User: A phenylalanine caps an exposed strand of my target, a DUF3194 domain-containing protein from Methanobacterium. How does this 90-residue minibinder engage it?

Target: MSKLKRLSSEDLDTISEFTSSAAENFIFKKISKKEVMDFNVDVEMDYEDELNVDVEVHIVFDELSNASNEMAQEAVDHALEELGKFLDDKYRT

Starting binder: SRVAYFRAINYAGVRDLEEVLRRLRPFAEEVREEGGSTYFRAFIRGLYLDVRVEERRGAVYLFVDSPDEELAERQKEALEELMRGRIEAR

A model of the two together, with the target as the first chain:
């Protein structure tokens, strides 16, 4: 049975940075930065008995962009899927 | 201009599926299952939450979709309190 290891504050920072990067990479792998007028990824984490991860993505597209309106949801879903793999690889027993 | 916004609250790593479902069910007004996910329309501390629960890679994920940032923060707080056992069913 795979369980999370005990996480230090340094581990939480690493996980937060990984999650944020996964969301950002998803978006800019699919669209050009020239199509984006504003972009934010926010990852909040809370760790007591379990790891709680809150991911928020906000994108403002250029008027001429053909990017899907669902891209923010897709980026969050992708980031959380990659987070699951990352935790399995590095932080489970 | 076009704006895309999405926020998810994820409880990864420690909860098993049965425990999460057990904590949500007393507050659920509607429950349905679709495609390996369980969807709850829950009423917690005066807030409606649309929660999607699914298990991936041995971890349980809770997604709360909210179009309003201030409401999403209140929903997050209510859900966190519930998952920590700090909210009683009424």
């Amino acid at each position: 049975m795979s369980k999370l290891k005990r996480l230090s504050s340094e581990d939480l920072d690493t996980i937060s940075e990984f999650t944020s990067s996964a969301a950002e990479n998803f978006i800019f792998k699919k669209i050009s930065k020239k199509e984006v007028m504003d972009f934010n990824v926010d990852v909040e984490m809370d760790y007591e008995d379990e790891l709680n991860v809150d991911v928020e993505v906000h994108i403002v597209f250029d008027e001429l962009s053909n990017a899907s309106n669902e891209m923010a949801q897709e980026a969050v879903d992708h980031a959380l899927e990659e987070l699951g793999k990352f935790l399995d690889d590095k932080y489970r027993t | 201009s076009r704006v895309a916004y999405f926020r998810a609250i994820n409880y990864a790593g420690v909860r098993d599926l049965e425990e999460v479902l057990r904590r949500l069910r007393p507050f659920a007004e509607e429950v349905r299952e679709e495609g390996g996910s369980t969807y709850f329309r829950a009423f917690i501390r005066g807030l409606y939450l649309d929660v999607r629960v699914e298990e991936r890679r041995g971890a349980v994920y809770l997604f709360v979709d909210s179009p309003d940032e201030e409401l999403a923060e209140r929903q997050k707080e209510a859900l966190e309190e519930l998952m920590r056992g700090r909210i009683e069913a009424r």

Reply: All structures and binding effects here are predicted, not measured. The binder's first strand pairs, backbone to backbone, with the target's strand from Leu51 to Phe61, while its side chains also reach the neighboring target helix. Each trial alters the incumbent, the best binder so far.

User: Binder Arg45, in a loop, has no lasting target contact. Is the Arg45 to Leu variant a stronger binder?

Reply: No, it is predicted to be equivalent. Leucine also stays clear of the target, and the starting design remains the incumbent.

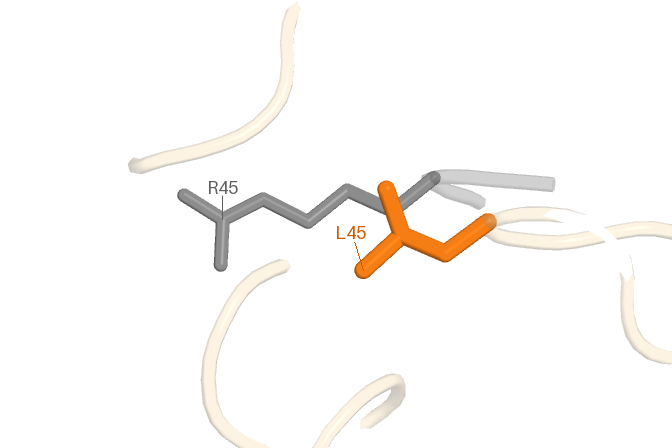
Arg45 to Leu, with no target residue near enough to draw; close-ups show old side chains gray, new ones orange and target residues blue. Throughout, dashed lines are the polar contacts of just the one model drawn; the text counts only contacts that most of the models share.

User: Asn10, on the first strand, pairs with target Val53 and touches Leu80. After Asn10 to Met, is binding more or less avid?

Reply: Far more avid, the predictions say, and this becomes the incumbent. Methionine keeps both contacts and reaches target Leu83. These leucines probably prefer a nonpolar neighbor to an amide that must shed water.

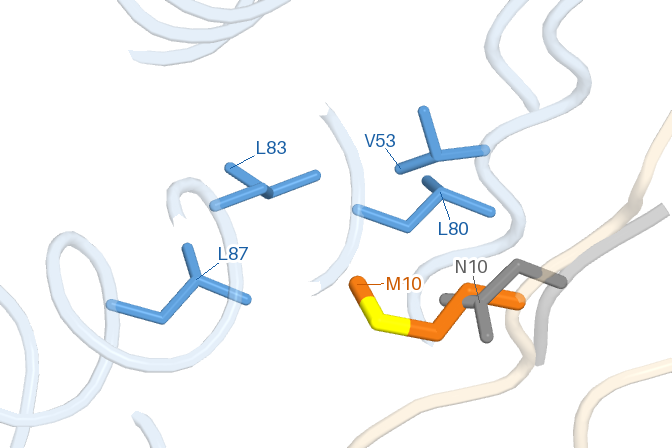
Asn10 to Met, with target Val53, Leu80, Leu83 and Leu87.

User: Tyr5, on the same strand, lies against target Glu56 and His58, hydrogen bonding to the former. Does Tyr5 to Asn weaken the interaction?

Reply: Yes, the modelled interaction weakens greatly, so tyrosine stays. Asparagine hydrogen bonds to both residues but no longer rests against His58. Polar bonds apparently cannot replace the larger side chain's packing.

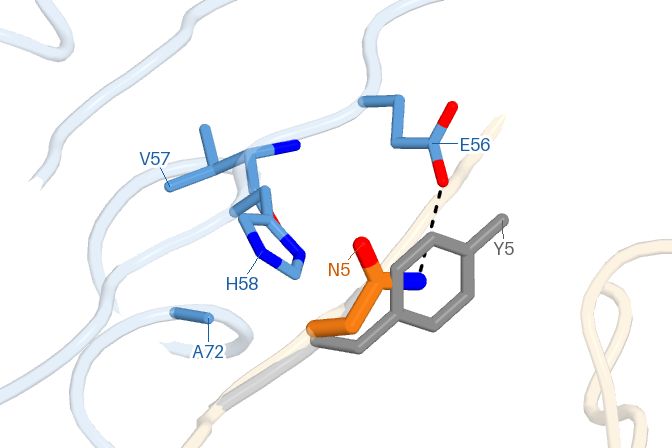
Tyr5 to Asn, with target Glu56 and His58.

User: Neither Glu29, on the binder's second strand, nor Met83, on its second helix, holds a target contact. Do Glu29 to Val and Met83 to Lys together make a stronger binder?

Reply: Yes, much stronger by prediction, and both carry forward. Lys83 forms a salt bridge with target Glu50, while Val29 stays off the interface. The bridge may help, as may a more positive charge facing an acidic target, but neither substitution is tested alone.

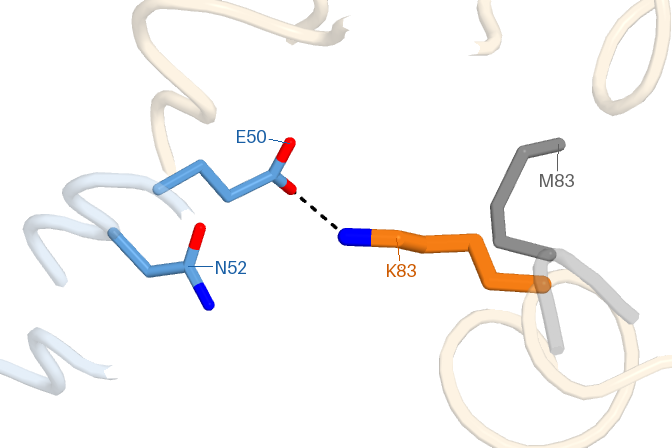
Met83 to Lys, with target Glu50 and Asn52.

User: Val3, on the first strand, only grazes target Ile59 and Val60. After Val3 to Glu, does the binder bind more or less avidly?

Reply: Less avidly, it seems from the predictions, so valine stays. Glutamate hydrogen bonds to target His58 and lies against it and Val60, but binder Glu69 loses its hold on His58. Trading partners while adding negative charge may be a poor exchange.

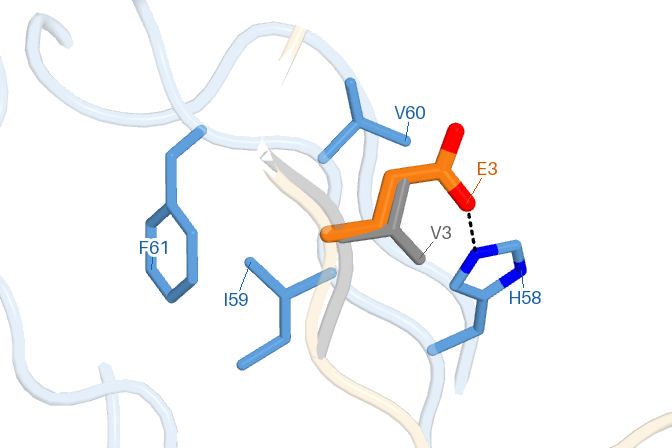
Val3 to Glu, with target His58, Ile59 and Val60.

User: Met10 nestles against target Leu80 and Leu83. Does Met10 to Lys weaken the interaction?

Reply: Yes, predicted binding falls sharply, and methionine stays. Lysine keeps the backbone pairing and touches the same leucines, so the likely cost is placing a charge in a hydrophobic patch.

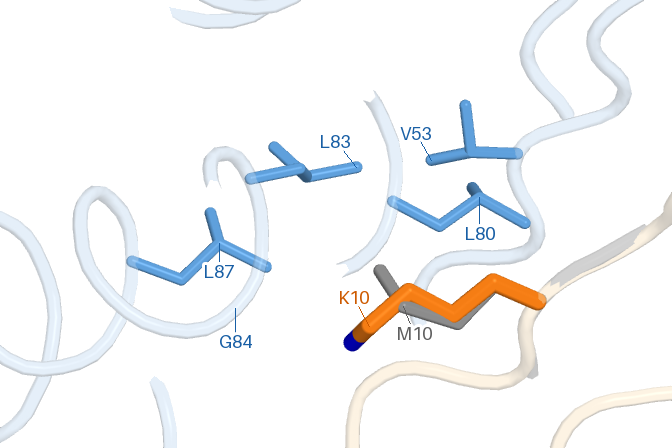
Met10 to Lys, with target Val53, Leu80 and Leu83.

User: Lys76, on the second helix, forms a salt bridge with target Asp54. Is the Lys76 to Asp variant stronger than the incumbent?

Reply: No, it is computed to be weaker and is dropped. Aspartate finds no stable partner. The bridge is gone, and nearby target acids probably repel the new charge.

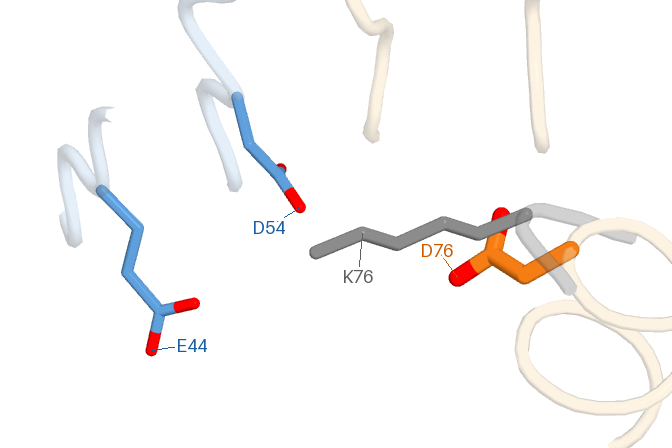
Lys76 to Asp, with target Glu44 and Asp54.

User: Ala59, on the fifth strand, brushes target Met1, Asp88 and Arg92. Is binding more or less avid after Ala59 to Val?

Reply: Apparently neither; modelled binding looks unchanged, and alanine stays. Valine meets target Lys3 and Leu4, but binder Tyr61 loses hydrogen bonds to target Asp88 and Arg92. Gains and losses may cancel.

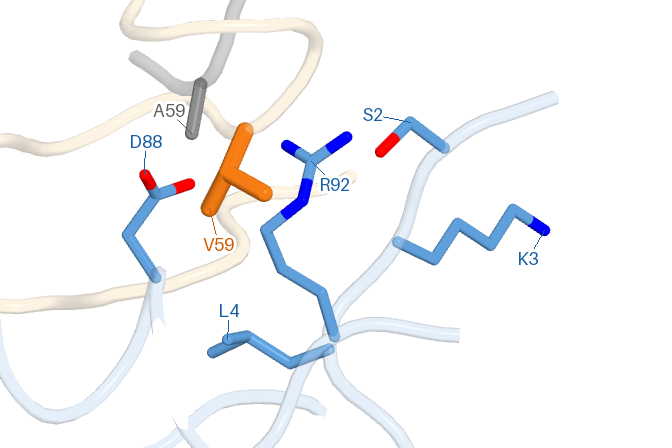
Ala59 to Val, with target Lys3, Leu4, Asp88 and Arg92.

User: Binder Glu54, on the fourth strand, has no persistent target partner. Does Glu54 to Asp weaken the interaction?

Reply: No, the predicted interaction tightens, giving a new incumbent. Aspartate has no partner either, but binder Arg57 shifts toward target Glu81 and Gly84, and binder Tyr61 settles against target Leu80. Other contacts are lost, so the effect looks indirect and its cause is uncertain.

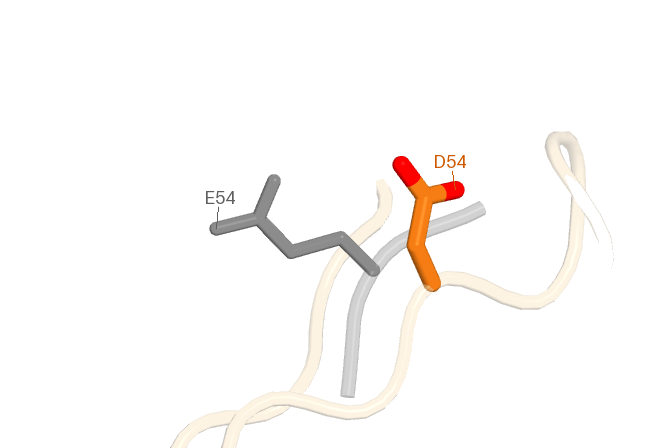
Glu54 to Asp, with no target residue near enough to draw.

User: Arg2, on the first strand, pairs with and leans on target Phe61, and hydrogen bonds to Asn69 and the backbones of Ser65 and Ala67. Does Arg2 to Glu give a stronger binder?

Reply: No, an equivalent one by prediction, so arginine stays. Glutamate keeps only the backbone pairing, which suggests that arginine's side-chain contacts add little.

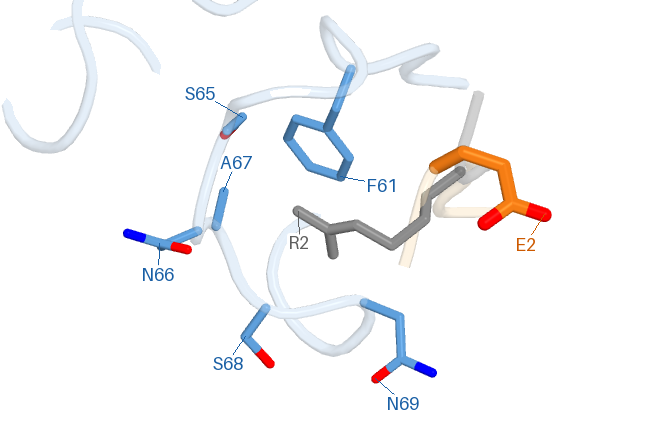
Arg2 to Glu, with target Phe61, Ser65, Ala67 and Asn69.

User: Arg52, on the fourth strand, makes a salt bridge with target Glu81. After Arg52 to Gln, is binding more or less avid?

Reply: Neither, as computed, and the incumbent stands. Glutamine loses the bridge, perhaps cheaply because binder Arg57 also engages that glutamate.

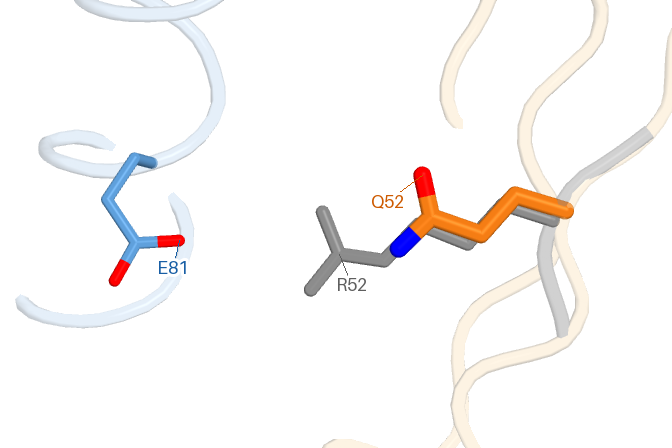
Arg52 to Gln, with target Glu81.

User: Tyr5 covers target Glu56 and His58, with a hydrogen bond to Glu56. Does Tyr5 to Leu weaken the interaction?

Reply: No, the modelled interaction is essentially unaffected, and tyrosine remains. Leucine loses the hydrogen bond but still covers both residues. Set beside asparagine, this suggests that packing is what counts here.

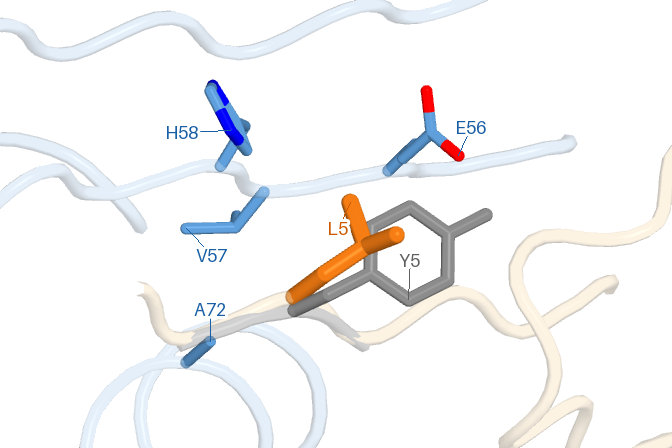
Tyr5 to Leu, with target Glu56 and His58.

User: On the first strand, Ala4 pairs with target Ile59 and touches Phe61 and Asn69, while binder Ala8 pairs with target Val55. Is a variant with Ala4 to Tyr and Ala8 to Lys stronger?

Reply: No, it is predicted to be weaker, so both alanines stay. Tyr4 retains alanine's contacts, and Lys8 adds a salt bridge to target Asp77 and touches Leu80. Binder Arg2 loses side-chain contacts with target Phe61 and Asn69. Crowding by tyrosine or charge beside the leucine could be responsible; the trial cannot separate them.

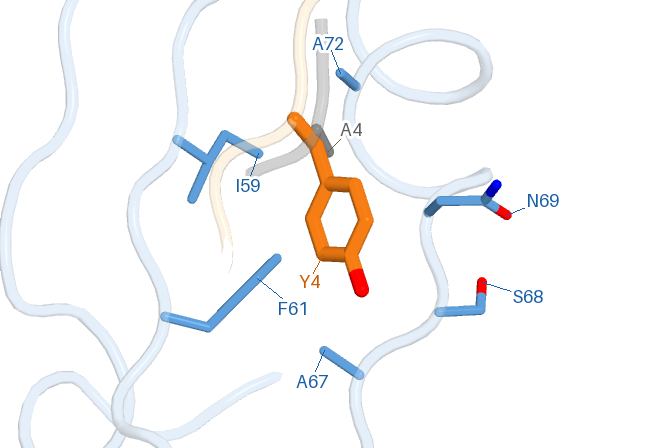
Ala4 to Tyr, with target Ile59, Phe61 and Asn69.

User: Phe6, midway along that strand, pairs with target Val57 and rests on Ala72, Gln73 and Val76. Does Phe6 to Tyr make binding more or less avid?

Reply: Apparently neither; predicted binding holds level, and phenylalanine stays. Tyrosine makes the same contacts, so the shared ring probably does the work.

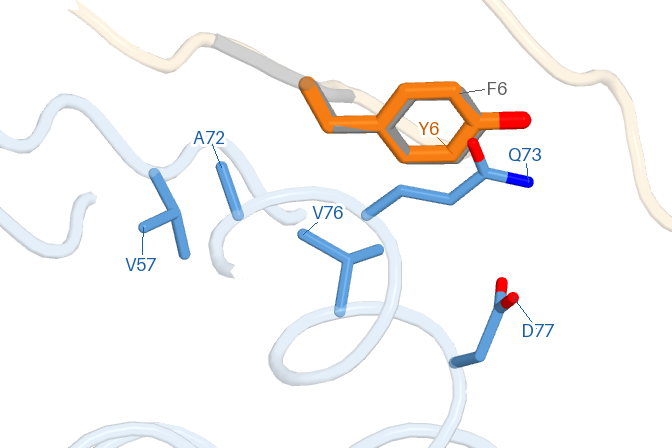
Phe6 to Tyr, with target Val57, Ala72, Gln73 and Val76.

User: Arg2 contacts target Phe61 and the loop beyond it. Does Arg2 to Ile weaken the interaction?

Reply: No, it is expected to be essentially unaffected, and the incumbent stands. Isoleucine keeps the pairing and touches target Phe61 and Asn69. The hydrogen bonds to the loop again seem dispensable.

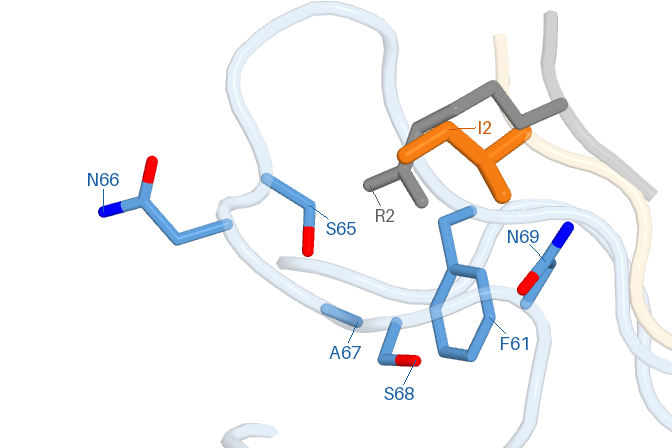
Arg2 to Ile, with target Phe61 and Asn69.

User: Met10 pairs with target Val53 and contacts Leu80 and Leu83. Is the Met10 to Ala variant a stronger binder?

Reply: No, it is computed to be equivalent, and methionine stays. Alanine keeps the pairing but reaches neither leucine. Methionine's earlier gain therefore probably owes more to removing polar asparagine than to filling space, which also fits the result with lysine.

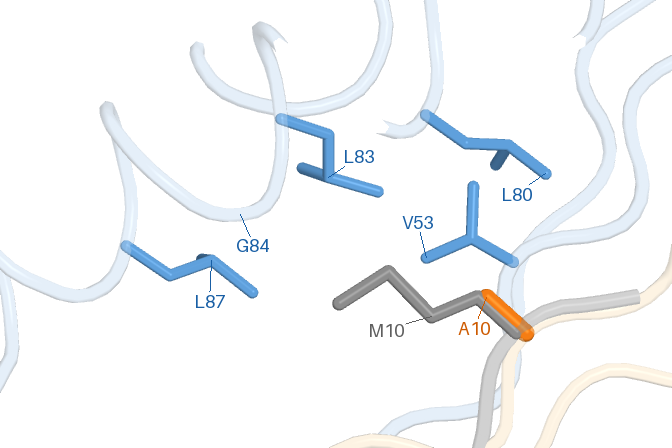
Met10 to Ala, with target Val53, Leu80 and Leu83.

User: Binder Ile44, on the third strand, sits off the interface. After Ile44 to Leu, is binding more or less avid?

Reply: It looks unchanged in the predictions, so isoleucine stays. Leucine is chemically similar and does not engage the target either.

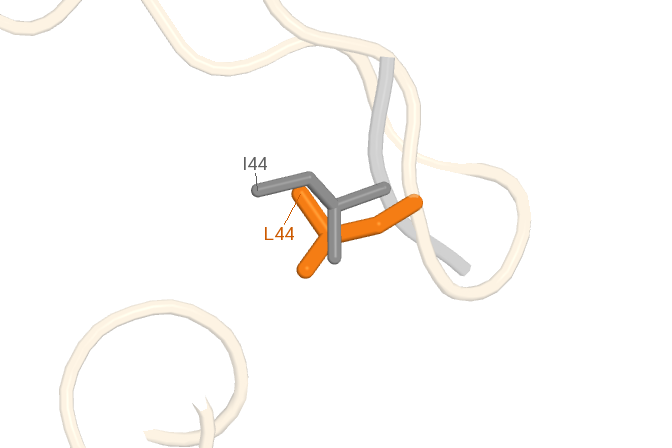
Ile44 to Leu, with no target residue near enough to draw.

User: Arg2 still touches target Phe61, Ser65, Ala67 and Asn69. Does Arg2 to Tyr weaken the interaction?

Reply: No, modelled binding is about the same, and arginine remains. Tyrosine keeps those contacts except the hydrogen bond to Asn69. Every residue tried here preserves the backbone pairing, which may explain the tolerance.

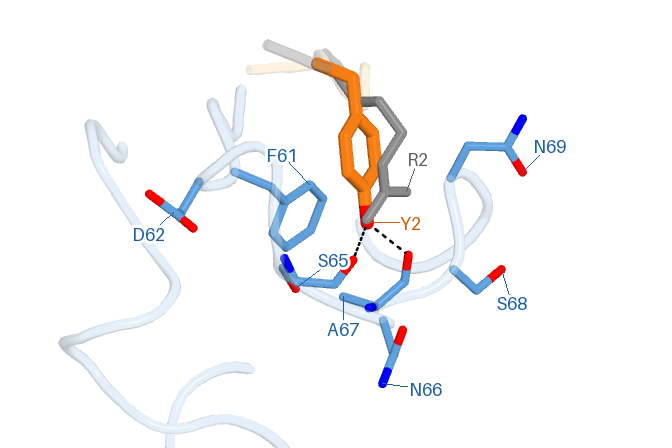
Arg2 to Tyr, with target Phe61, Ser65, Ala67 and Asn69.

User: Which design comes out best overall?

Reply: The incumbent carrying Asn10 to Met, Glu29 to Val, Glu54 to Asp and Met83 to Lys. It is predicted to bind far better than the start, with a confidently modelled interface.

Final binder: SRVAYFRAIMYAGVRDLEEVLRRLRPFAVEVREEGGSTYFRAFIRGLYLDVRVDERRGAVYLFVDSPDEELAERQKEALEELKRGRIEAR

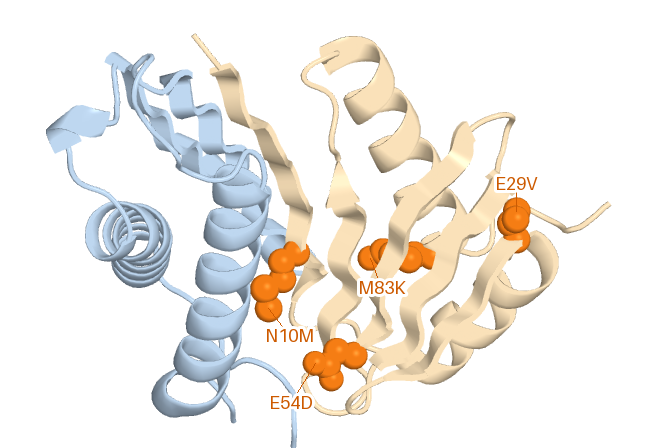
The final complex, with the target pale blue, the binder pale orange and side chains that differ from the start as orange spheres.

User: What does this target want from a binder?

Reply: The predictions favor a strand whose positions 2, 4, 6, 8, 10 and 12 pair with the target's exposed edge. Binder position 10 should be nonpolar, with methionine or alanine serving equally. Position 5 suits tyrosine or leucine, which cover target Glu56 and His58. Position 6 takes phenylalanine or tyrosine against the target helix, and position 2 is permissive.

Around that strand, they favor positive charges facing target acids: binder Lys76 opposite Asp54, and possibly binder Lys83 opposite Glu50, though its benefit appears only together with Val29. Binder Arg52 is expendable, while aspartate at binder position 54 seems to help indirectly.

On the binder, they argue against asparagine or lysine at 10, asparagine at 5, glutamate at 3, aspartate at 76, and tyrosine at 4 combined with lysine at 8.